# A helical minibinder against a bacterial homeodomain-like protein

A binder for this site must solve two chemical problems at once. The surface, built mostly from helices, mixes aromatic and aliphatic side chains with charges of both signs, so a partner has to cover nonpolar patches without stranding charged groups away from water. The target is a bacterial homeodomain-like domain-containing protein, and the binder is a minibinder of 66 residues.

Target sequence: MPESYLGVLGIAEALGVSRHAVHKWRTRHPDGSDHPFPEPDVEVDGAPGWRPDRIGDIVRWRDSLPGRGAGGGRPSLARQEYLKEAAARGLDREEAMRTLAAFAVEFPEMTEQELCAWLVGKWRH

Starting binder: SPDEEDEKAVKEYDDLMQDIIILAIKNPKEFLEKYDEFREKLLAFVDVVDEEEVDRALDYLKEEAQ

The two are predicted to dock like this:
């Protein structure tokens, strides 16, 4: 008997969240980020599917997300690259850090490193 | 597929919010002048974001712009 798979709506229902929350998790935590969303077990014509036993993995992924991004530590390579790209676009260091702080308010589930990489990726592509 | 359309809408919302945030920091006077226009554009994405989420973000930016 073939295994049943949960789509985005099925994951959302299992976790008691909207399907939009799951779409946000997938788009903001892609492969290669600090906390990538668990990869689907199958994809059919762009529709992802997970085995039902993957719900535990997704709950652990969600529970492992850091809080709102913190300032203050040593600059990471991601922050340094972000500051260079921001400067090329006319944002001085203070403006770039205020921009990053504003993104942390809007995207509280992303780390500073993830936000920096995401913004640089969008600017270059 | 409906999932691909929703994820595309999330990406479009995130791109628009990125542009608005940068504008609010770089040119706060223009952001405040266009506040209602930006709010209307962001609320076009109600299928992937709710109004409280939009208003929380815009309220923060408004405080920063003043």
């Amino acid at each position: 008997m073939p295994e049943s798979y949960l789509g985005v709506l099925g994951i959302a229902e299992a976790l008691g969240v909207s399907r939009h929350a799951v779409h946000k998790w997938r788009t903001r935590h892609p492969d290669g980020s600090d906390h990538p969303f668990p990869e689907p077990d199958v994809e059919v014509d762009g529709a992802p599917g997970w085995r039902p036993d993957r719900i535990g993995d997704i709950v652990r992924w969600r529970d492992s997300l850091p809080g709102r991004g913190a300032g203050g530590g040593r600059p990471s390579l991601a922050r340094q690259e972000y500051l260079k790209e921001a400067a090329a676009r006319g944002l001085d260091r203070e403006e770039a850090m205020r921009t990053l702080a504003a993104f942390a308010v809007e995207f509280p589930e992303m780390t500073e490193q993830e936000l920096c990489a995401w913004l640089v990726g969008k600017w270059r592509h | 597929s409906p999932d691909e359309e929703d994820e595309k809408a999330v990406k479009e919302y995130d791109d628009l919010m990125q542009d608005i945030i940068i504008l609010a920091i770089k040119n706060p006077k223009e952001f405040l002048e266009k506040y209602d226009e930006f709010r209307e554009k962001l609320l076009a994405f109600v299928d992937v974001v709710d109004e409280e989420e939009v208003d929380r973000a815009l309220d923060y930016l408004k405080e920063e712009a003043q």

All structures and outcomes here are computed predictions, and none has been measured. Each mutant is made from the best design so far, the incumbent, and compared with it. Edited residues always belong to the binder, and the partners they touch belong to the target.

## The face of the binder's first helix

The first mutant combines S1M, Q18E and K26E. Ser1 grazes Asp45 and Gly46, Gln18 packs against Phe103 and Leu119, and Lys26 touches Gly90 and Leu91 while forming a salt bridge with Glu95. Predicted binding is far weaker, and no reliable pose emerges. One new carboxylate would face nonpolar residues and the other a like charge, so either could be responsible.

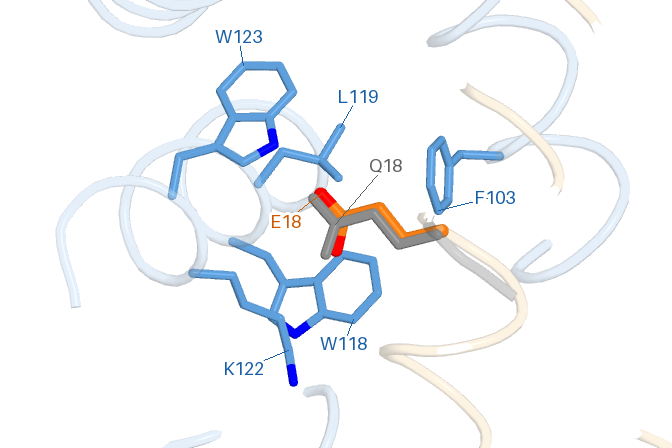
Q18E laid onto the earlier pose near target Phe103 and Leu119, with the old side chain gray, the new one orange and target residues blue. These views use one predicted model apiece and draw its polar contacts as dashes; the discussion ignores those that don't recur across predictions.

E7R, K11Y and D14L follow together. Glu7 hydrogen-bonds to His23 and pairs with Arg26, Lys11 rests on Thr27, and Asp14 pairs with Arg28 beside Phe107 and Trp118. The mutant ranks lower, and its placement is uncertain. Removing two acids from a basic stretch of the target may be the cost.

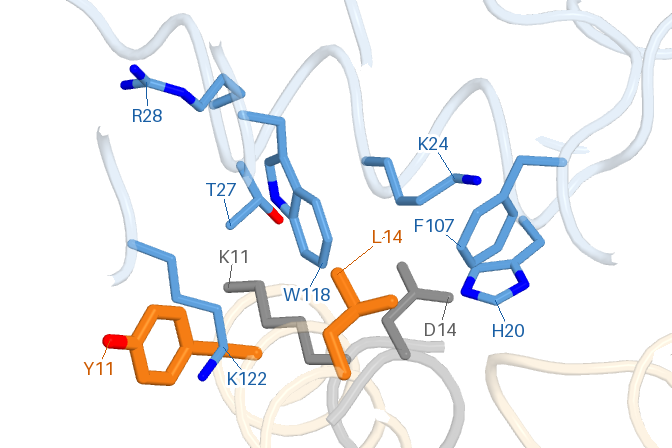
D14L and K11Y near target Thr27, Arg28 and Trp118.

V10R alone replaces a valine packed against Lys24 and Thr27. It is predicted to destabilize the complex severely, leaving no trustworthy pose. A long cation probably fits poorly in a small space flanked by the target's Lys24 and Arg28.

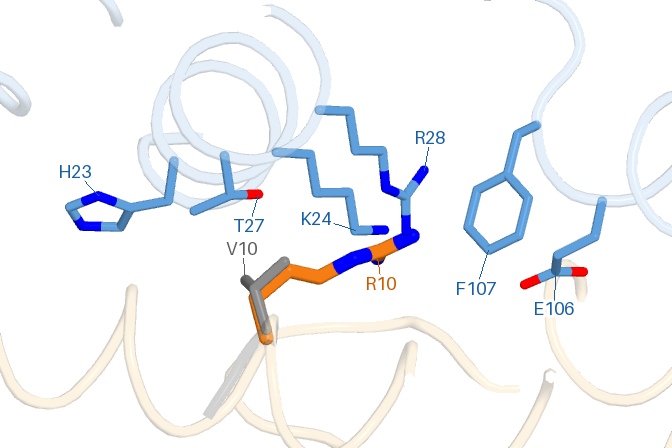
V10R laid onto the earlier pose near target Lys24, Thr27 and Arg28.

Q18I changes only the glutamine lying on Phe103 and Leu119. This mutant is a better predicted binder and becomes the incumbent. Ile18 keeps both partners and adds Trp118 and Lys122, although binder Ile25 loses touch with Thr99. A branched hydrocarbon can likely fill this nonpolar patch without the cost of stripping water from an amide.

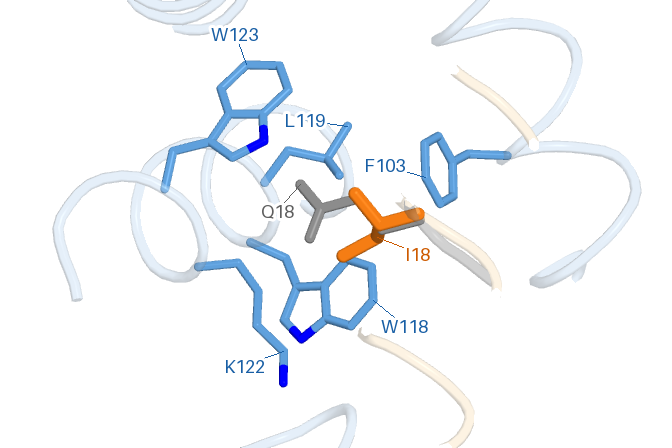
Q18I among target Phe103, Trp118, Leu119 and Lys122.

## The two ends of the interface and the patch between

D3Y, I21V and Y60F arrive together. Asp3 lies against Val8 and His23, Ile21 against Thr99, Ala102 and Phe103, and Tyr60, on the third helix, against Ala102 and Val105. The mutant outperforms the incumbent in silico, and all three edits are carried forward. Tyr3 and Val21 keep the old partners, while Phe60 adds Ala101. Elsewhere, binder Met17 reaches Phe103 and Ile25 regains Thr99, but Glu7 leaves His23 and Arg26. Better matching of nonpolar surfaces is a plausible reason, though no single edit can take the credit.

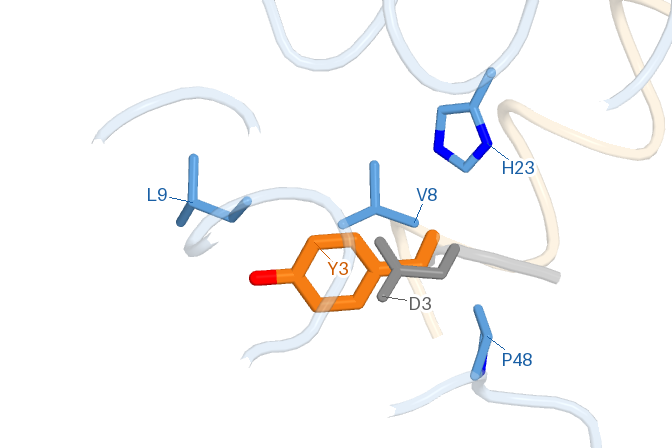
D3Y near target Val8, Leu9, His23 and Pro48.

The next mutant carries E7L, I18F and R56K. Glu7 now only brushes Thr27, Ile18 fills the patch around Phe103, and Arg56 hydrogen-bonds to the backbone of Val105 and Glu106. The mutant ranks far lower. Leu7 finds Arg26 and Phe18 adds Trp123, but Lys56 holds no lasting contact. The missing guanidinium, which can donate hydrogen bonds to several carbonyls at once, may outweigh the extra packing.

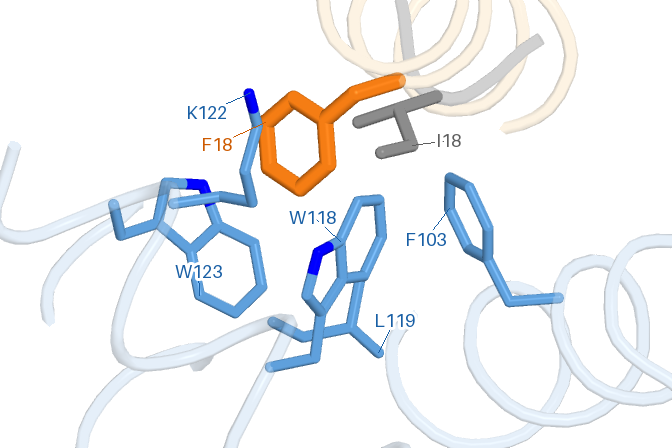
I18F among target Phe103, Trp118, Leu119 and Trp123.

## The charged rim

E4D, D6R and E64A alter three acids. Glu4 has no persistent partner, Asp6 pairs with Arg19 beside His20 and His23, and Glu64 pairs with Arg98. The result is a much poorer predicted binder that cannot be placed with confidence. Two salt bridges are removed and an arginine is set near the target's Arg19, which suggests an electrostatic penalty.

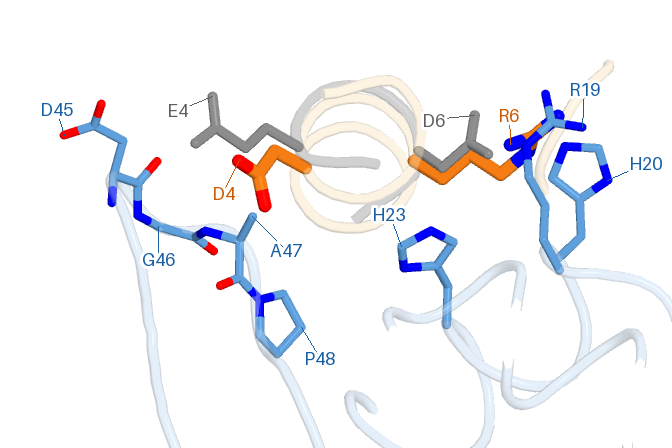
D6R and E4D laid onto the earlier pose near target Arg19, His20 and His23.

I25M comes with the loop edits D47N and V48A. Ile25 packs across Glu95, Arg98 and Thr99, the backbone of Asp47 hydrogen-bonds to His20, and Val48 leans on the same histidine. Predicted binding weakens sharply. Met25 retains only Arg98, while Asn47 and Ala48 merely skim Arg19 and His20. Contact thins in two separate regions, and both may contribute.

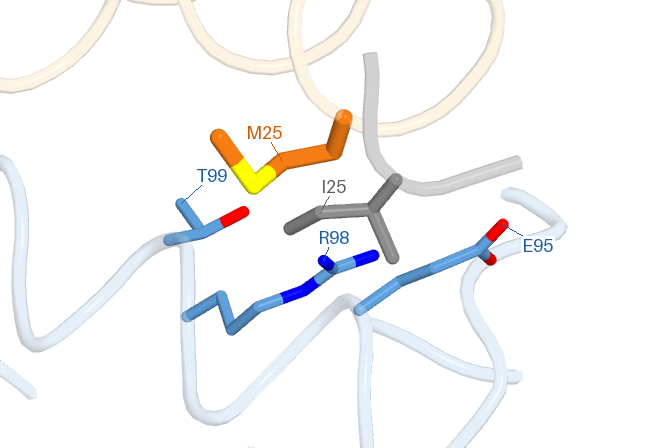
I25M near target Glu95, Arg98 and Thr99.

D15K, I25V and E64L change the acid paired with Lys122, the isoleucine spanning Glu95, Arg98 and Thr99, and the acid paired with Arg98. The mutant underperforms badly in silico, with no dependable pose. Lys15 would put repulsion in place of attraction, and the other two edits would leave the target's Arg98 with less packing and no counter-charge.

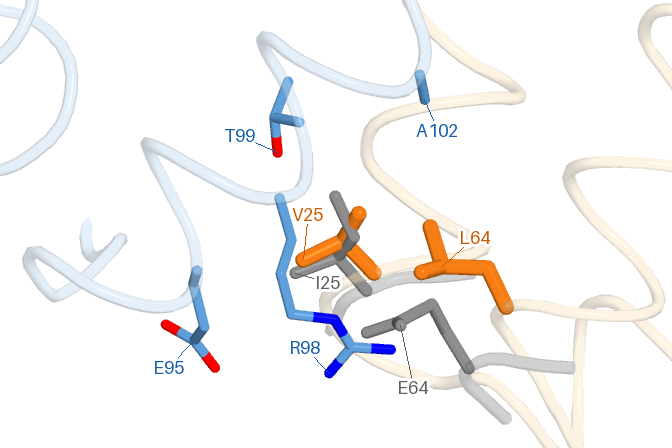
I25V and E64L near target Glu95, Arg98, Thr99 and Ala102.

D6L, D14Q and I25K are tried next. Asp6 pairs with Arg19, Asp14 pairs with Arg28 beside Trp118, and Ile25 lies across Glu95, Arg98 and Thr99. These edits are predicted to destabilize the complex greatly, and its geometry is unresolved. Two ion pairs may be lost without compensating packing, and Lys25 would bring a positive charge close to Arg98.

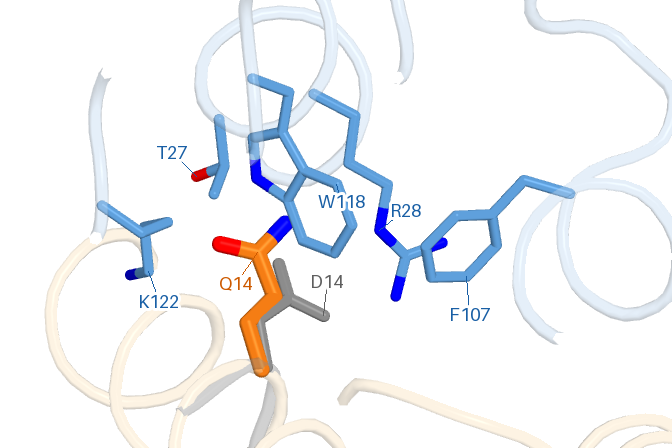
D14Q laid onto the earlier pose near target Arg28, Phe107 and Trp118.

## The aromatic residues and their neighbors

F60A, on its own, removes the ring that covers Ala101, Ala102 and Val105. The mutant ranks far below the incumbent. Ala60 makes no steady contact, binder Val21 loses Ala102, and binder Tyr13 loses its hydrogen bond to Glu106. Small side chains on a target helix leave a shallow nonpolar surface that the binder apparently needs bulk to cover.

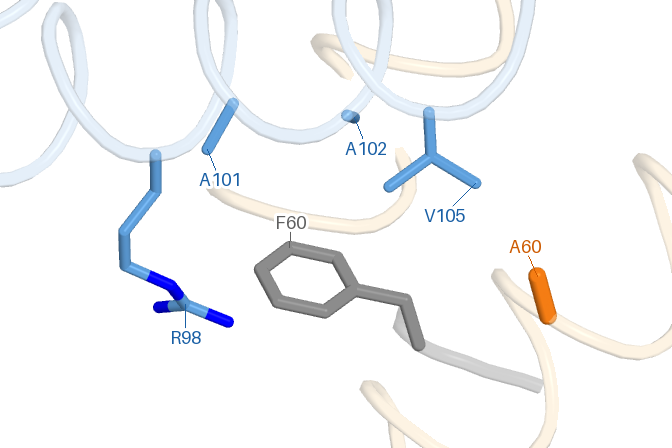
F60A opposite target Ala101, Ala102 and Val105.

Y3Q, D6R and D15E replace the tyrosine on Val8 and His23 and the acids paired with Arg19 and Lys122. Predicted binding is weaker. Gln3 has no stable partner, Arg6 keeps only His23, and Glu15 just reaches His125, while binder Asp14 takes over the salt bridge to Lys122. The looser hold near the start of the first helix is a likely cause.

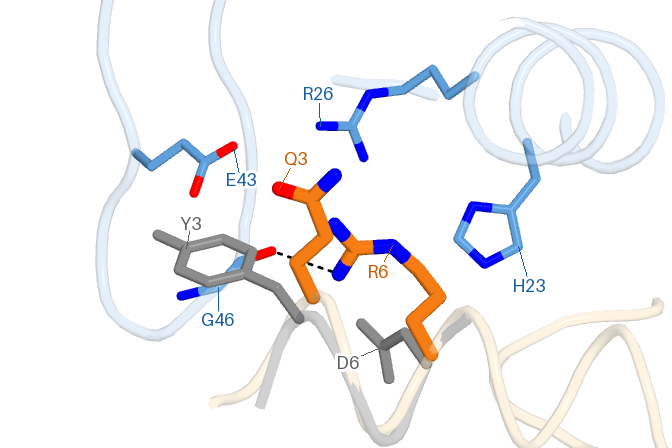
Y3Q and D6R near target His23 and Arg26, with the old binder laid onto the new pose.

Another mutant joins Y3D, F60M and L61E. Tyr3 packs on Val8 and His23, Phe60 covers Ala101, Ala102 and Val105, and Leu61 lightly touches Ala102. It is a far poorer predicted binder and yields no convincing pose. Both rings disappear and two acids appear near nonpolar surface, so the blame cannot be divided.

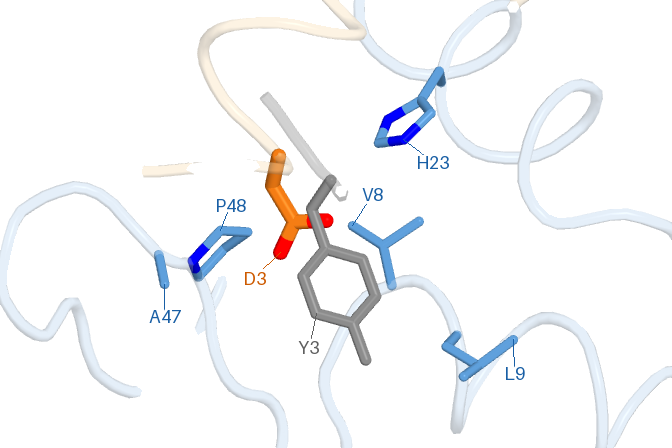
Y3D near target Val8, His23 and Pro48.

D6Y, K11N and D14V act along one side of the first helix. Asp6 pairs with Arg19, Lys11 is in slight contact with Lys122, and Asp14 pairs with Arg28 beside Trp118. The combination is predicted to stabilize the complex and becomes the incumbent. The pose shifts: Tyr6 packs on His23 and Thr27, Asn11 on Lys122, and Val14 on Phe103 and Trp118. Binder Ile18 gives up those two aromatics and gains Leu91, and binder Glu7 replaces Asp15 as the salt-bridge partner of Lys122.

Close packing in the new pose seems to repay the loss of the salt bridges to Arg19 and Arg28. Earlier mutants that removed these acids ranked lower, including one with leucine at position 14, so the gain probably depends on side-chain shape or on the accompanying edits.

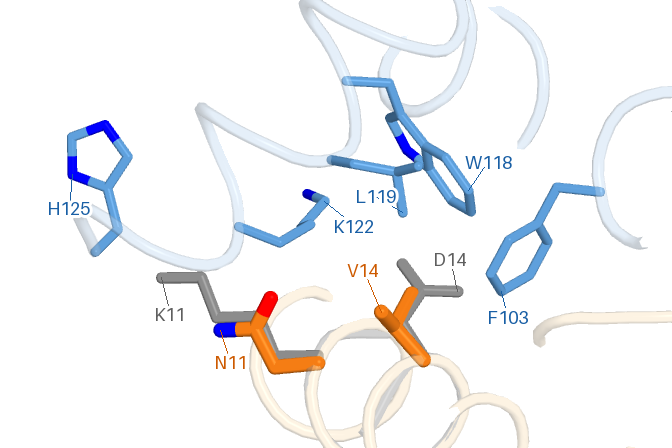
D14V and K11N near target Phe103, Trp118 and Lys122, with the old binder laid onto the new pose.

## Around the target's Glu106 and His23

E7T, Y13A and E64D shorten three side chains. Glu7 pairs with Lys122, Tyr13 packs on Glu106 and hydrogen-bonds to it, and Glu64 both packs and pairs with Arg98. The mutant ranks much lower. Thr7 and Ala13 lose their hold on the target, whereas Asp64 keeps the salt bridge without the packing. The shorter residues probably cannot span the gap as well.

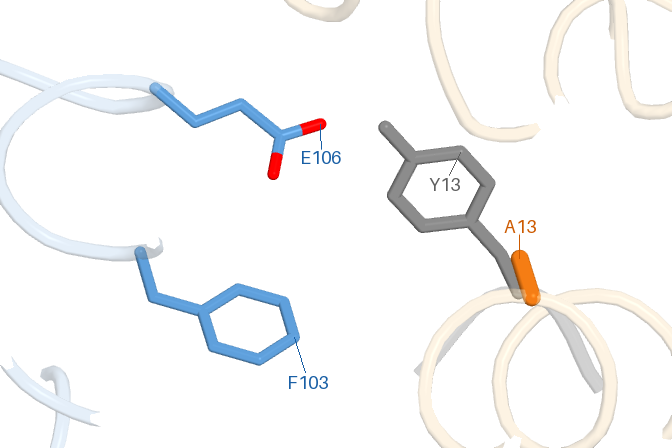
Y13A near target Phe103 and Glu106.

D50F, A57H and L61H introduce three rings. Asp50 pairs with Lys24, Ala57 sits against Glu106, and Leu61 grazes Arg98 and Ala102. The mutant underperforms by a wide margin in silico, and no pose is credible. Crowding at position 57 and the lost ion pair are both possible explanations.

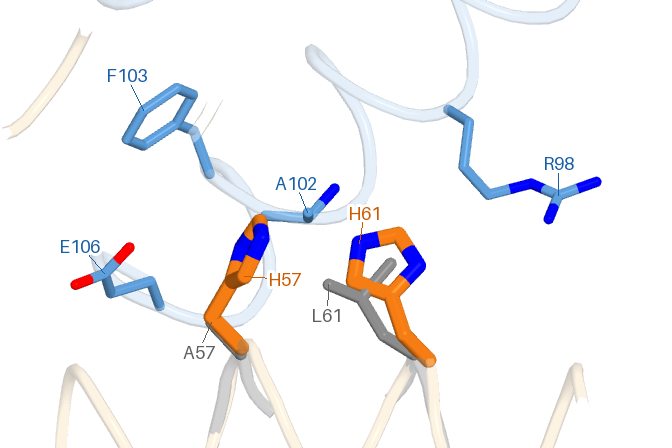
A57H and L61H laid onto the earlier pose near target Arg98, Ala102 and Glu106.

E53R reverses the charge of a glutamate that pairs with Lys24 and Arg28, touches Phe107 and lies near the like-charged Glu109. Predicted binding is essentially unchanged, and the incumbent stays. Arg53 pairs with Glu109, hydrogen-bonds to the backbone of Glu106, and packs on Val17 and Ser18. With both charges within reach, one set of interactions appears to substitute for another.

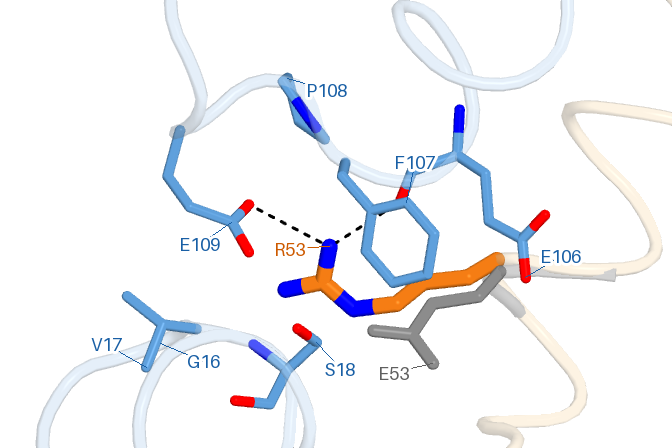
E53R near target Val17, Ser18, Glu106 and Glu109, with the old binder laid onto the new pose.

Y6H exchanges the ring resting on His23 and Thr27 for a smaller one. The mutant ranks about level with the incumbent and is not adopted. His6 keeps both partners, suggesting that a flat ring serves here and that the tyrosine hydroxyl adds little.

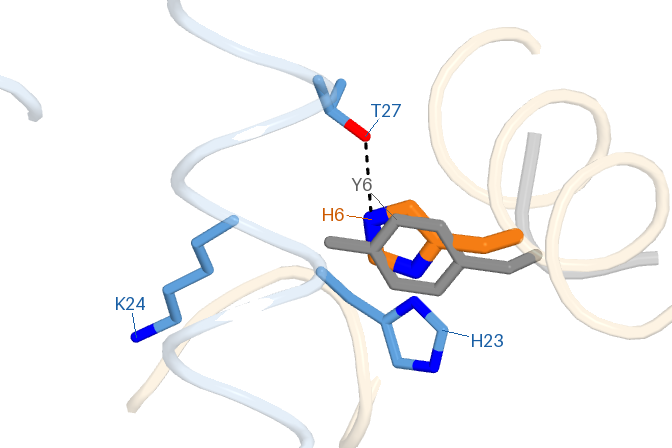
Y6H against target His23 and Thr27.

## What the target asks of a binder

The best design carries D3Y, D6Y, K11N, D14V, Q18I, I21V and Y60F. It ranks far higher than the starting binder, and its interface is predicted with confidence.

Final binder: SPYEEYEKAVNEYVDLMIDIVILAIKNPKEFLEKYDEFREKLLAFVDVVDEEEVDRALDFLKEEAQ

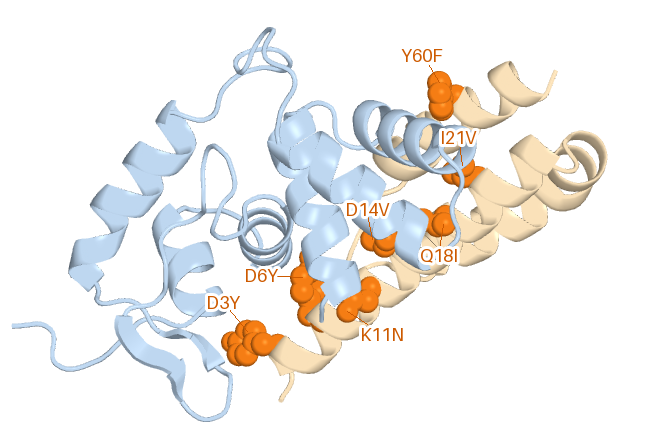
The final complex, with the target pale blue, the binder pale orange and the side chains that differ from the start as orange spheres.

The predictions favor a nonpolar stripe along the binder's first helix, made of compact, branched residues at positions 10, 14, 18, 21 and 25. It runs from the target's Trp118 and Phe103 to Leu91, Thr99 and Arg98. Rings suit its flanks: Tyr3 and either Tyr6 or His6 beside the target's His23, and Phe60 over Ala101, Ala102 and Val105. Single edits support isoleucine over glutamine at 18 and valine over arginine at 10, both in the earlier pose, and phenylalanine over alanine at 60. The other preferences mostly rest on combined edits.

Around this core, the modelled complex keeps polar side chains with suitable reach. Binder Glu7, Lys26, Asp50 and Glu64 pair with target Lys122, Glu95, Lys24 and Arg98, respectively. Binder Tyr13 hydrogen-bonds to Glu106 and Arg56 grips the neighboring backbone, while position 53 accepts either glutamate or arginine. The predictions argue against putting charge into the stripe, trimming the rings to small residues, or giving up a salt bridge when no new packing or pairing takes its place.